# A minibinder for DMP19, residue by residue

The target, a DNA mimic protein DMP19 C-terminal domain-containing protein: MSKIDIRDIWFDFAAAFVRKKDASGWDTLTSQEQEIAALWMLEADVYGGGFLQFFCNGGEEAYIYAVRALQAIGAVHALEVIKSGYACIEHLSEDDRLTQLWDIPKMLTEEETDMLDKLDKRFWEDQDRLAEIAHRYYVHQLGISSPS

The starting binder, 69 residues long: MRRYGVEFRGRVFQFKIIEGEINKVYLQIPKPGHPPDYEVLVAEVDPDDSDEEINETLREALELIEPLL

The site on the target is mostly helical. It includes aromatic side chains (F11, Y47, W102, W124), a glycine pair (G48, G49), polar residues (Q53, N57) and charged groups (R7, D8, D45, K106, D117, D120). The binder meets it with three strands and a loop.

Nothing here is measured: all structures and effects on binding are computed predictions. Each mutant makes one change to the running best, initially the starting binder.

## The first two strands

Binder R3, in strand 1, forms salt bridges with target D117 and D120, hydrogen-bonds to the G49 backbone and rests against L52. Does R3->L reduce affinity for the target?

Prediction: Yes, affinity seems to decrease. The mutant has no reliable placement on the target, probably because leucine offers neither the charge nor the hydrogen bond. R3 stays.

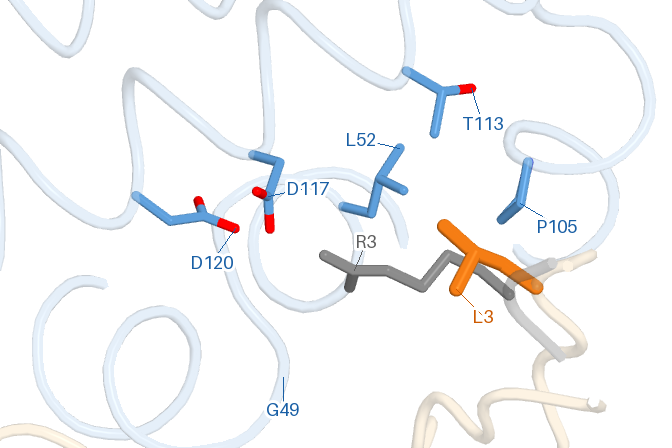
R3->L near target G49, L52, D117 and D120, with the old side chain gray, the new one orange and target residues blue. Dashes in these pictures mark polar contacts in a single prediction; the description keeps to bonds found in a majority of the models.

Binder E7, also in strand 1, only grazes target W102. Is the E7->K mutant a stronger binder than the running best?

Prediction: No, roughly equivalent. Lysine lies against W102, and the even result suggests that the sign of the charge matters little here. E7 stays.

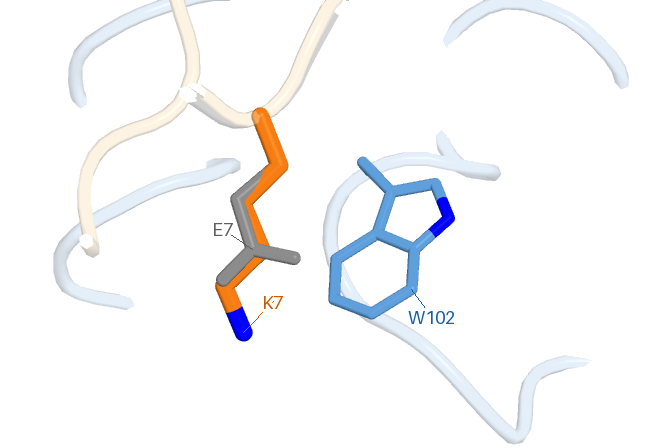
E7->K beside target W102.

Binder F13, in strand 2, makes marginal contact with target Q53. Does F13->Y strengthen binding?

Prediction: Yes, it strengthens binding, and Y13 is carried forward. Tyrosine's contact is just as marginal, so the benefit may be indirect. Binder K31 gains a salt bridge to target D8, and binder R3 and Q14 reach target P105, although binder Q28, P32 and G33 give up contacts.

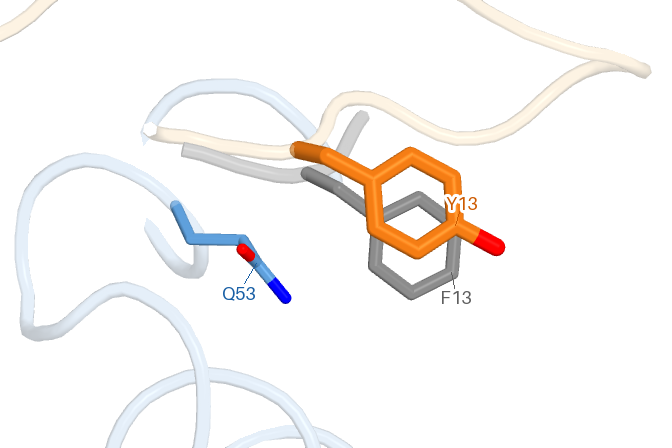
F13->Y beside target Q53.

## The loop against target Y47 and R7

Binder P30, in the loop, sits against target Y47 and G48. Is complex formation favoured or disfavoured by P30->N?

Prediction: Strongly favoured, and N30 joins the running best. Asparagine touches only Y47, while binder Q28 regains a hydrogen bond to that residue's backbone and binder Q14 leaves target P105. Releasing proline's backbone constraint may help the loop settle, though the contacts hardly explain so large a gain.

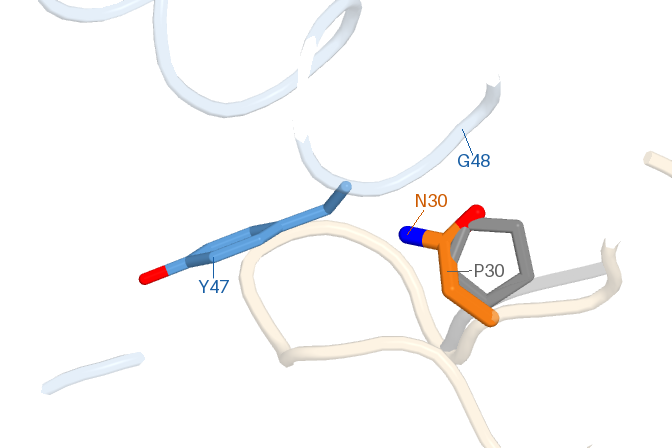
P30->N beside target Y47 and G48.

Further along the loop, binder H34 leans on target R7 and hydrogen-bonds to D8. Does H34->W lower affinity?

Prediction: Yes, affinity seems to fall sharply. No dependable bound arrangement emerges. The larger ring may not fit where histidine makes its hydrogen bond.

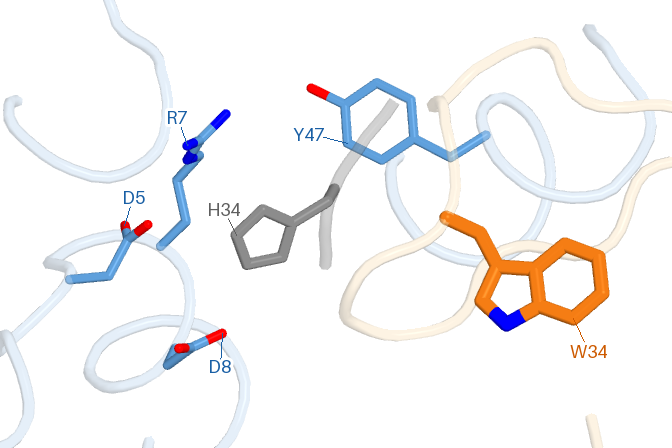
H34->W overlaid on the earlier design's pose, near target D5, R7, D8 and Y47.

The running best still has H34 against target R7 and D8. Is the H34->D mutant a stronger binder?

Prediction: No, much weaker. Its position on the target is uncertain. Aspartate could in principle pair with R7, but nearby target D5 and D8 probably repel it.

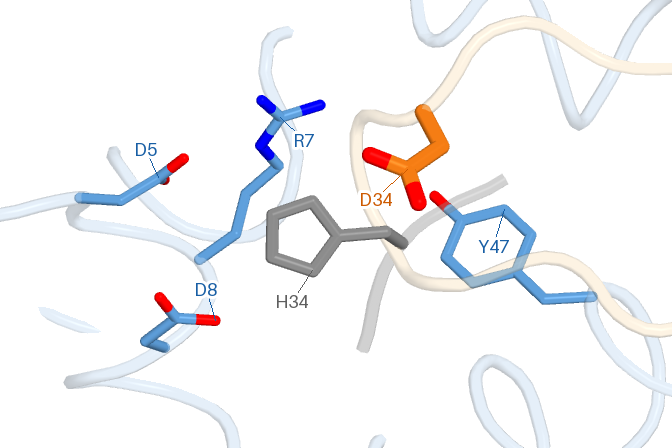
H34->D overlaid on the earlier design's pose, near target D5, R7, D8 and Y47.

H34->E replaces the same histidine, with its contacts to target R7 and D8, by a longer acid. Does this strengthen binding?

Prediction: No, binding gets much weaker, again without a trustworthy placement. H34 stays, and its replacements together suggest a need for a compact side chain that can donate a hydrogen bond.

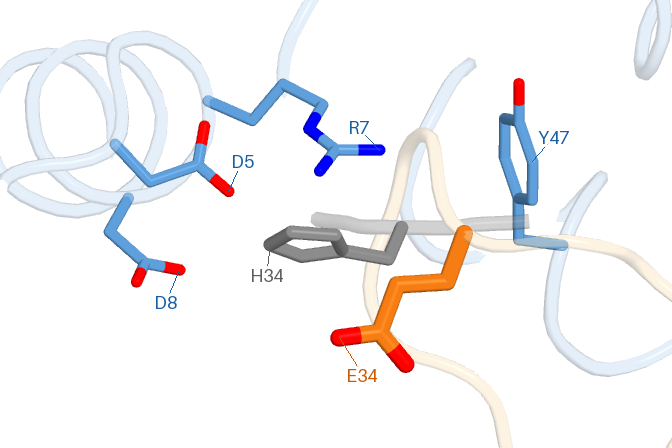
H34->E near target D5, R7, D8 and Y47.

Binder N30 rests on target Y47. Is complex formation favoured or disfavoured by N30->F?

Prediction: Strongly disfavoured. Yet phenylalanine touches target A44, Y47 and G48, and binder Q28 gains a hydrogen bond to the G48 backbone. These contacts do not explain the loss.

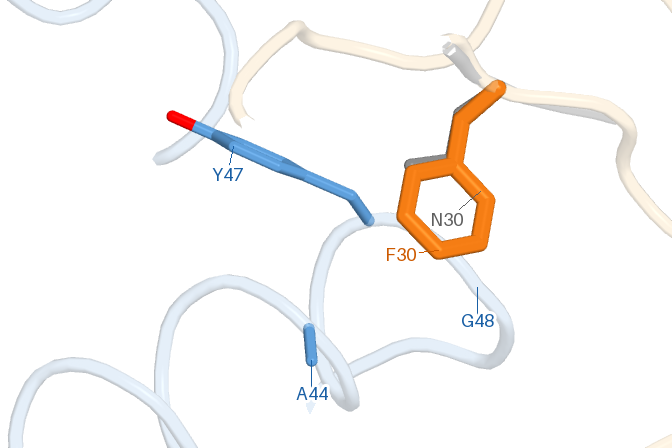
N30->F beside target A44, Y47 and G48.

Binder P36, in the loop, nestles against target Y47 and W124. Does P36->W reduce affinity?

Prediction: Yes, affinity seems to drop steeply, and the mutant cannot be placed with confidence. Proline's small, rigid ring probably suits these aromatic partners while holding the loop in shape.

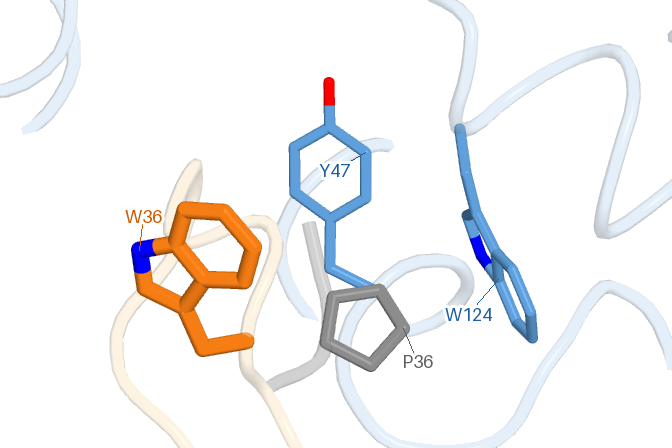
P36->W overlaid on the earlier design's pose, near target Y47 and W124.

## The W102 contact and the loop near target F11

In the running best, binder E7 now lies against target W102. Is the E7->G mutant a stronger binder?

Prediction: No, far weaker. Glycine scarcely reaches W102, although binder Q28 gains a hydrogen bond to the target G48 backbone. Unlike glutamate or lysine, glycine has no side chain to cover the ring, and its flexibility may loosen the strand.

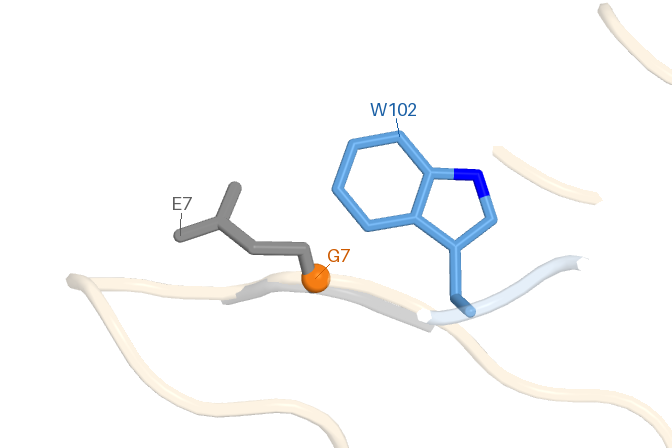
E7->G beside target W102.

Binder P32, in the loop, sits on target F11. Does P32->V strengthen binding?

Prediction: No, binding gets weaker. Valine keeps the F11 contact, but binder P35 leaves target W124 and meets target R7. That shift suggests P32 helps set the loop's shape.

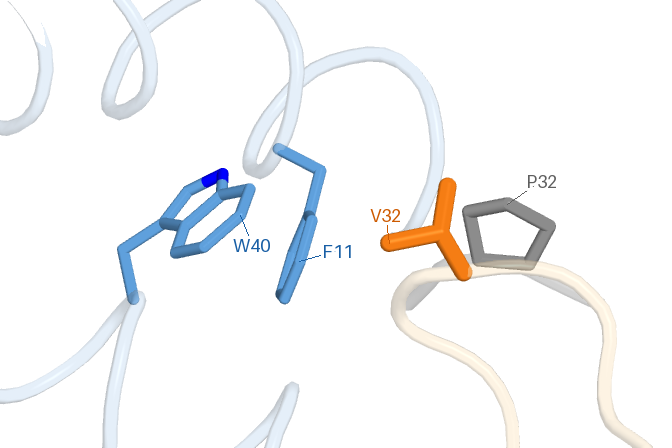
P32->V near target F11 and W40.

Next door, binder G33 skims target R7, F11, E43 and Y47. Is complex formation favoured or disfavoured by G33->V?

Prediction: Heavily disfavoured. Valine presses against R7, E43 and Y47 and makes a backbone hydrogen bond to R7. However, binder H34 no longer leans on target R7, and binder P35 loses target Y47 and W124. The added side chain seems to displace its neighbours.

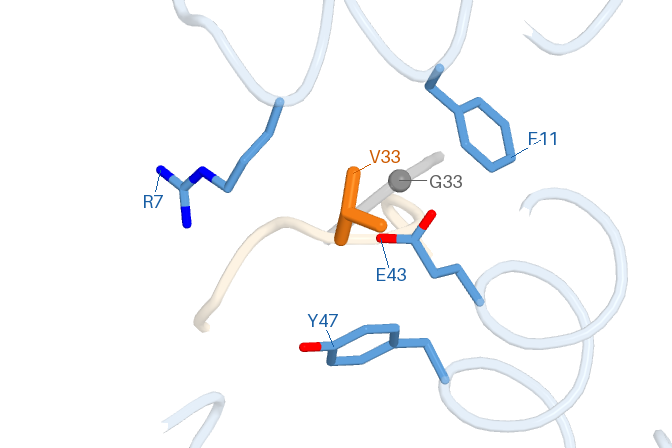
G33->V among target R7, F11, E43 and Y47.

Binder N30 still contacts target Y47. Does N30->T, a change to another small polar residue, reduce affinity?

Prediction: Yes, affinity seems to decrease. Threonine also touches Y47, so the contacts give no reason. Its branching next to the backbone may disfavour a loop shape that asparagine allows.

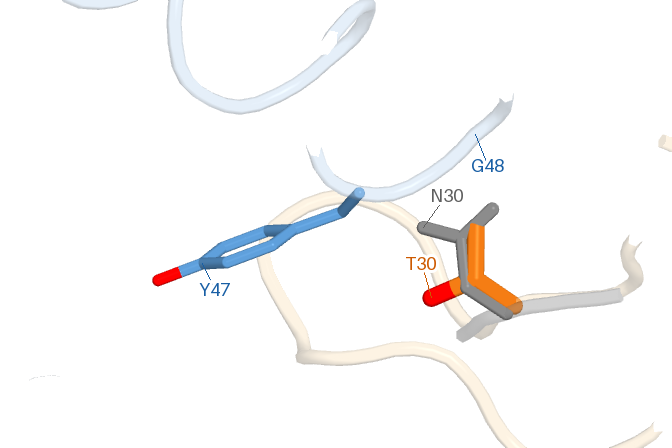
N30->T beside target Y47 and G48.

## Strand 2 and the contacts on either side

Binder Q14, in strand 2, lies over target G49, L52 and Q53, with a backbone hydrogen bond to Q53. Is the Q14->V mutant a stronger binder than the running best?

Prediction: Yes, much stronger, and V14 is carried forward. Valine keeps those contacts, though binder Q28 loses its hydrogen bond to the target Y47 backbone. Valine favours strands, and probably suits the nonpolar surface of G49 and L52 better than a flexible amide does.

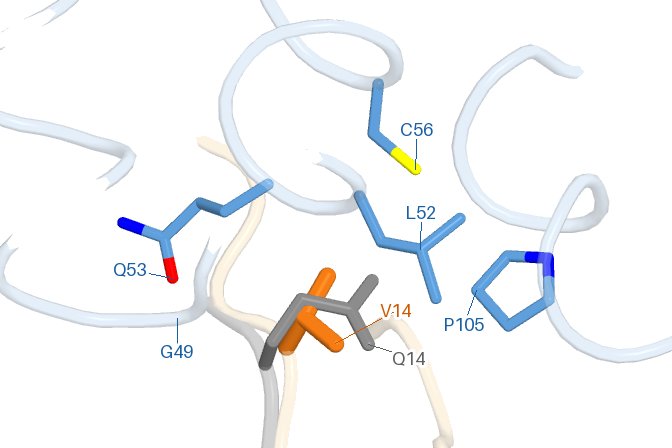
Q14->V among target G49, L52, Q53, C56 and P105.

Back in the loop, binder P36 remains against target Y47 and W124. Does P36->K strengthen binding?

Prediction: No, binding weakens. Lysine finds no lasting partner on the target, and new contacts from binder N30, P32 and G33 apparently do not compensate. As with tryptophan, losing proline's fit and rigidity is the likely cost.

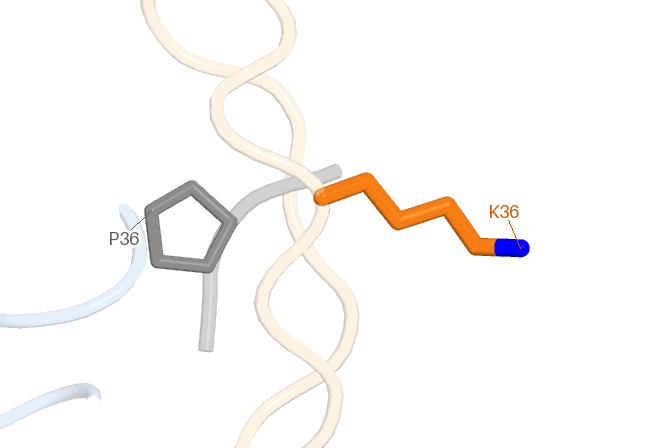
P36->K with the old binder overlaid on the new pose and no target residue near enough to draw.

In this running best, too, binder N30 touches target Y47. Is complex formation favoured or disfavoured by N30->W?

Prediction: Disfavoured. Tryptophan spreads over target F11, A44, Y47 and G48, and binder Q28 recovers its bond to the Y47 backbone. But binder K31 and H34 lose their links to target D8, and binder P35 leaves target Y47. Accommodating the ring seems to disturb the rest of the loop.

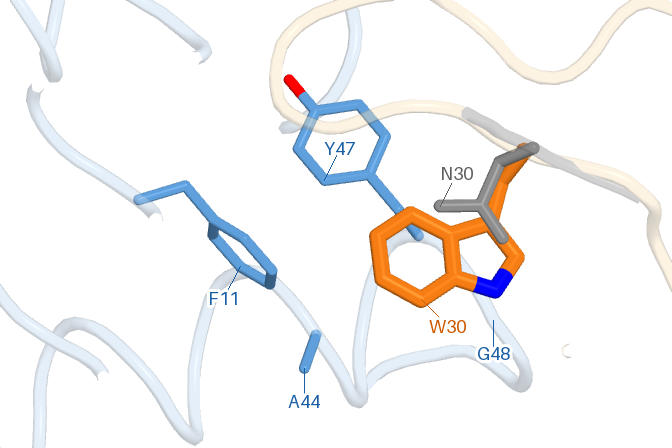
N30->W among target F11, A44, Y47 and G48.

N30->R swaps the same asparagine, beside target Y47, for a long, positive side chain. Does it reduce affinity?

Prediction: Yes, affinity seems to fall. Arginine reaches target Y47 and W124, and binder Q28 again bonds to the Y47 backbone, but binder P35 loses its Y47 contact. Extra reach may once more come at a neighbour's expense. N30 stays.

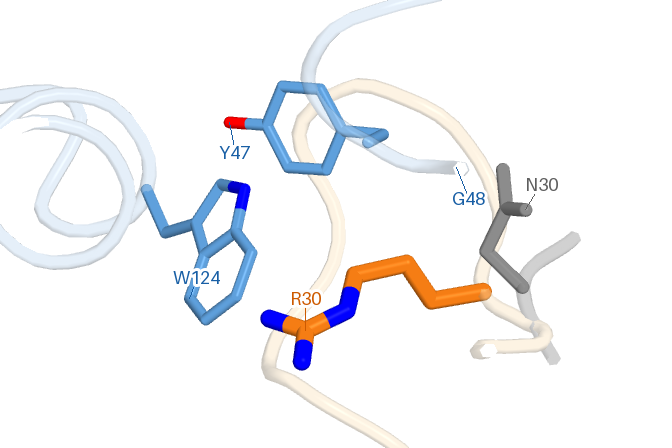
N30->R near target Y47, G48 and W124.

On strand 1, binder E7 rests against target W102. Is the E7->Q mutant a stronger binder than the running best?

Prediction: No, about equivalent, so E7 stays. Glutamine keeps the W102 contact, while binder M1 meets target T113 and binder R11 hydrogen-bonds to the target A44 backbone. Having a long side chain here seems to matter more than its charge.

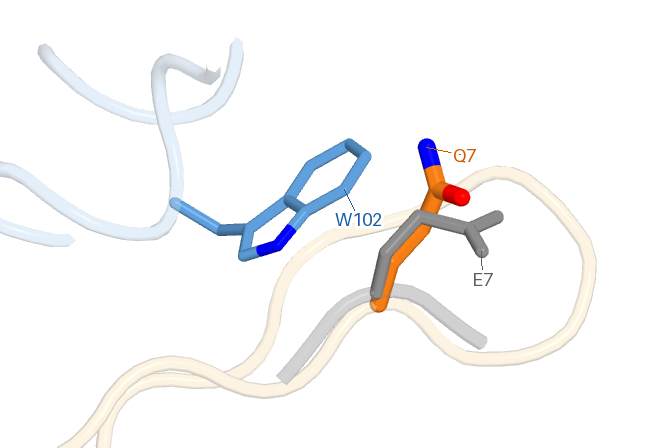
E7->Q beside target W102.

Binder P35, in the loop, leans on target Y47. Does P35->D strengthen binding?

Prediction: No, binding gets weaker. Aspartate makes no persistent contact, binder N30 slips off target Y47, and binder H34 stops resting on target R7, although binder V14 and P32 gain contacts. A charged group is probably a poor substitute for a rigid ring beside tyrosine.

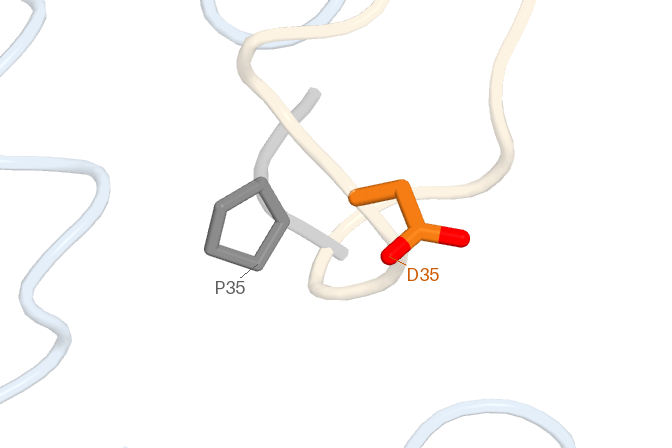
P35->D with the old binder overlaid on the new pose and no target residue near enough to draw.

## What this target wants from a binder

The overall best design carries F13->Y, P30->N and Q14->V. It is predicted to bind far better than the starting binder, and its interface is modelled with confidence.

Its sequence: MRRYGVEFRGRVYVFKIIEGEINKVYLQINKPGHPPDYEVLVAEVDPDDSDEEINETLREALELIEPLL

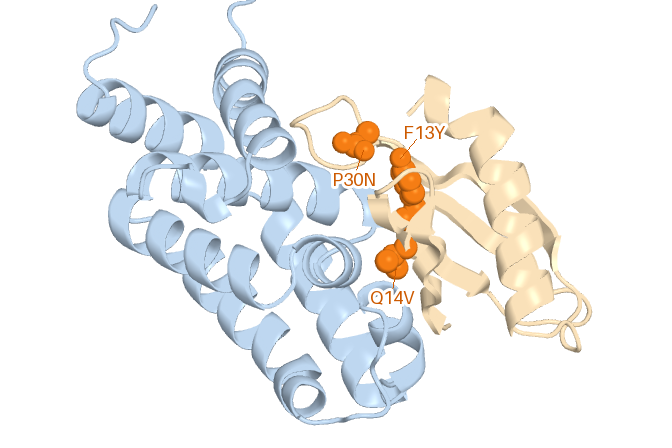
The whole final complex, with the target pale blue, the binder pale orange and the side chains from F13->Y, P30->N and Q14->V as orange spheres.

Along the strands, the predictions favour valine at binder position 14, over target G49 and L52, tyrosine at binder position 13, and arginine at binder position 3, paired with target D117. Binder position 7 appears to need a long side chain against target W102, whatever its charge. Binder R11 pairs with target D45, and binder V12 meets target C56, N57 and W102, but no mutant tests either.

In the binder's loop, the predictions favour asparagine at 30, glycine at 33 and histidine at 34, which bridges target R7 and D8. They also favour prolines at binder positions 32, 35 and 36, against the aromatic rings of target F11, Y47 and W124.

The predictions argue against leucine at binder position 3, glycine at 7, large or branched residues at 30, valine at 33, acids or tryptophan at 34, and replacing those three prolines. In this loop, a side chain that touches more of the target can still weaken predicted binding, so judge each change by what its neighbours lose as well.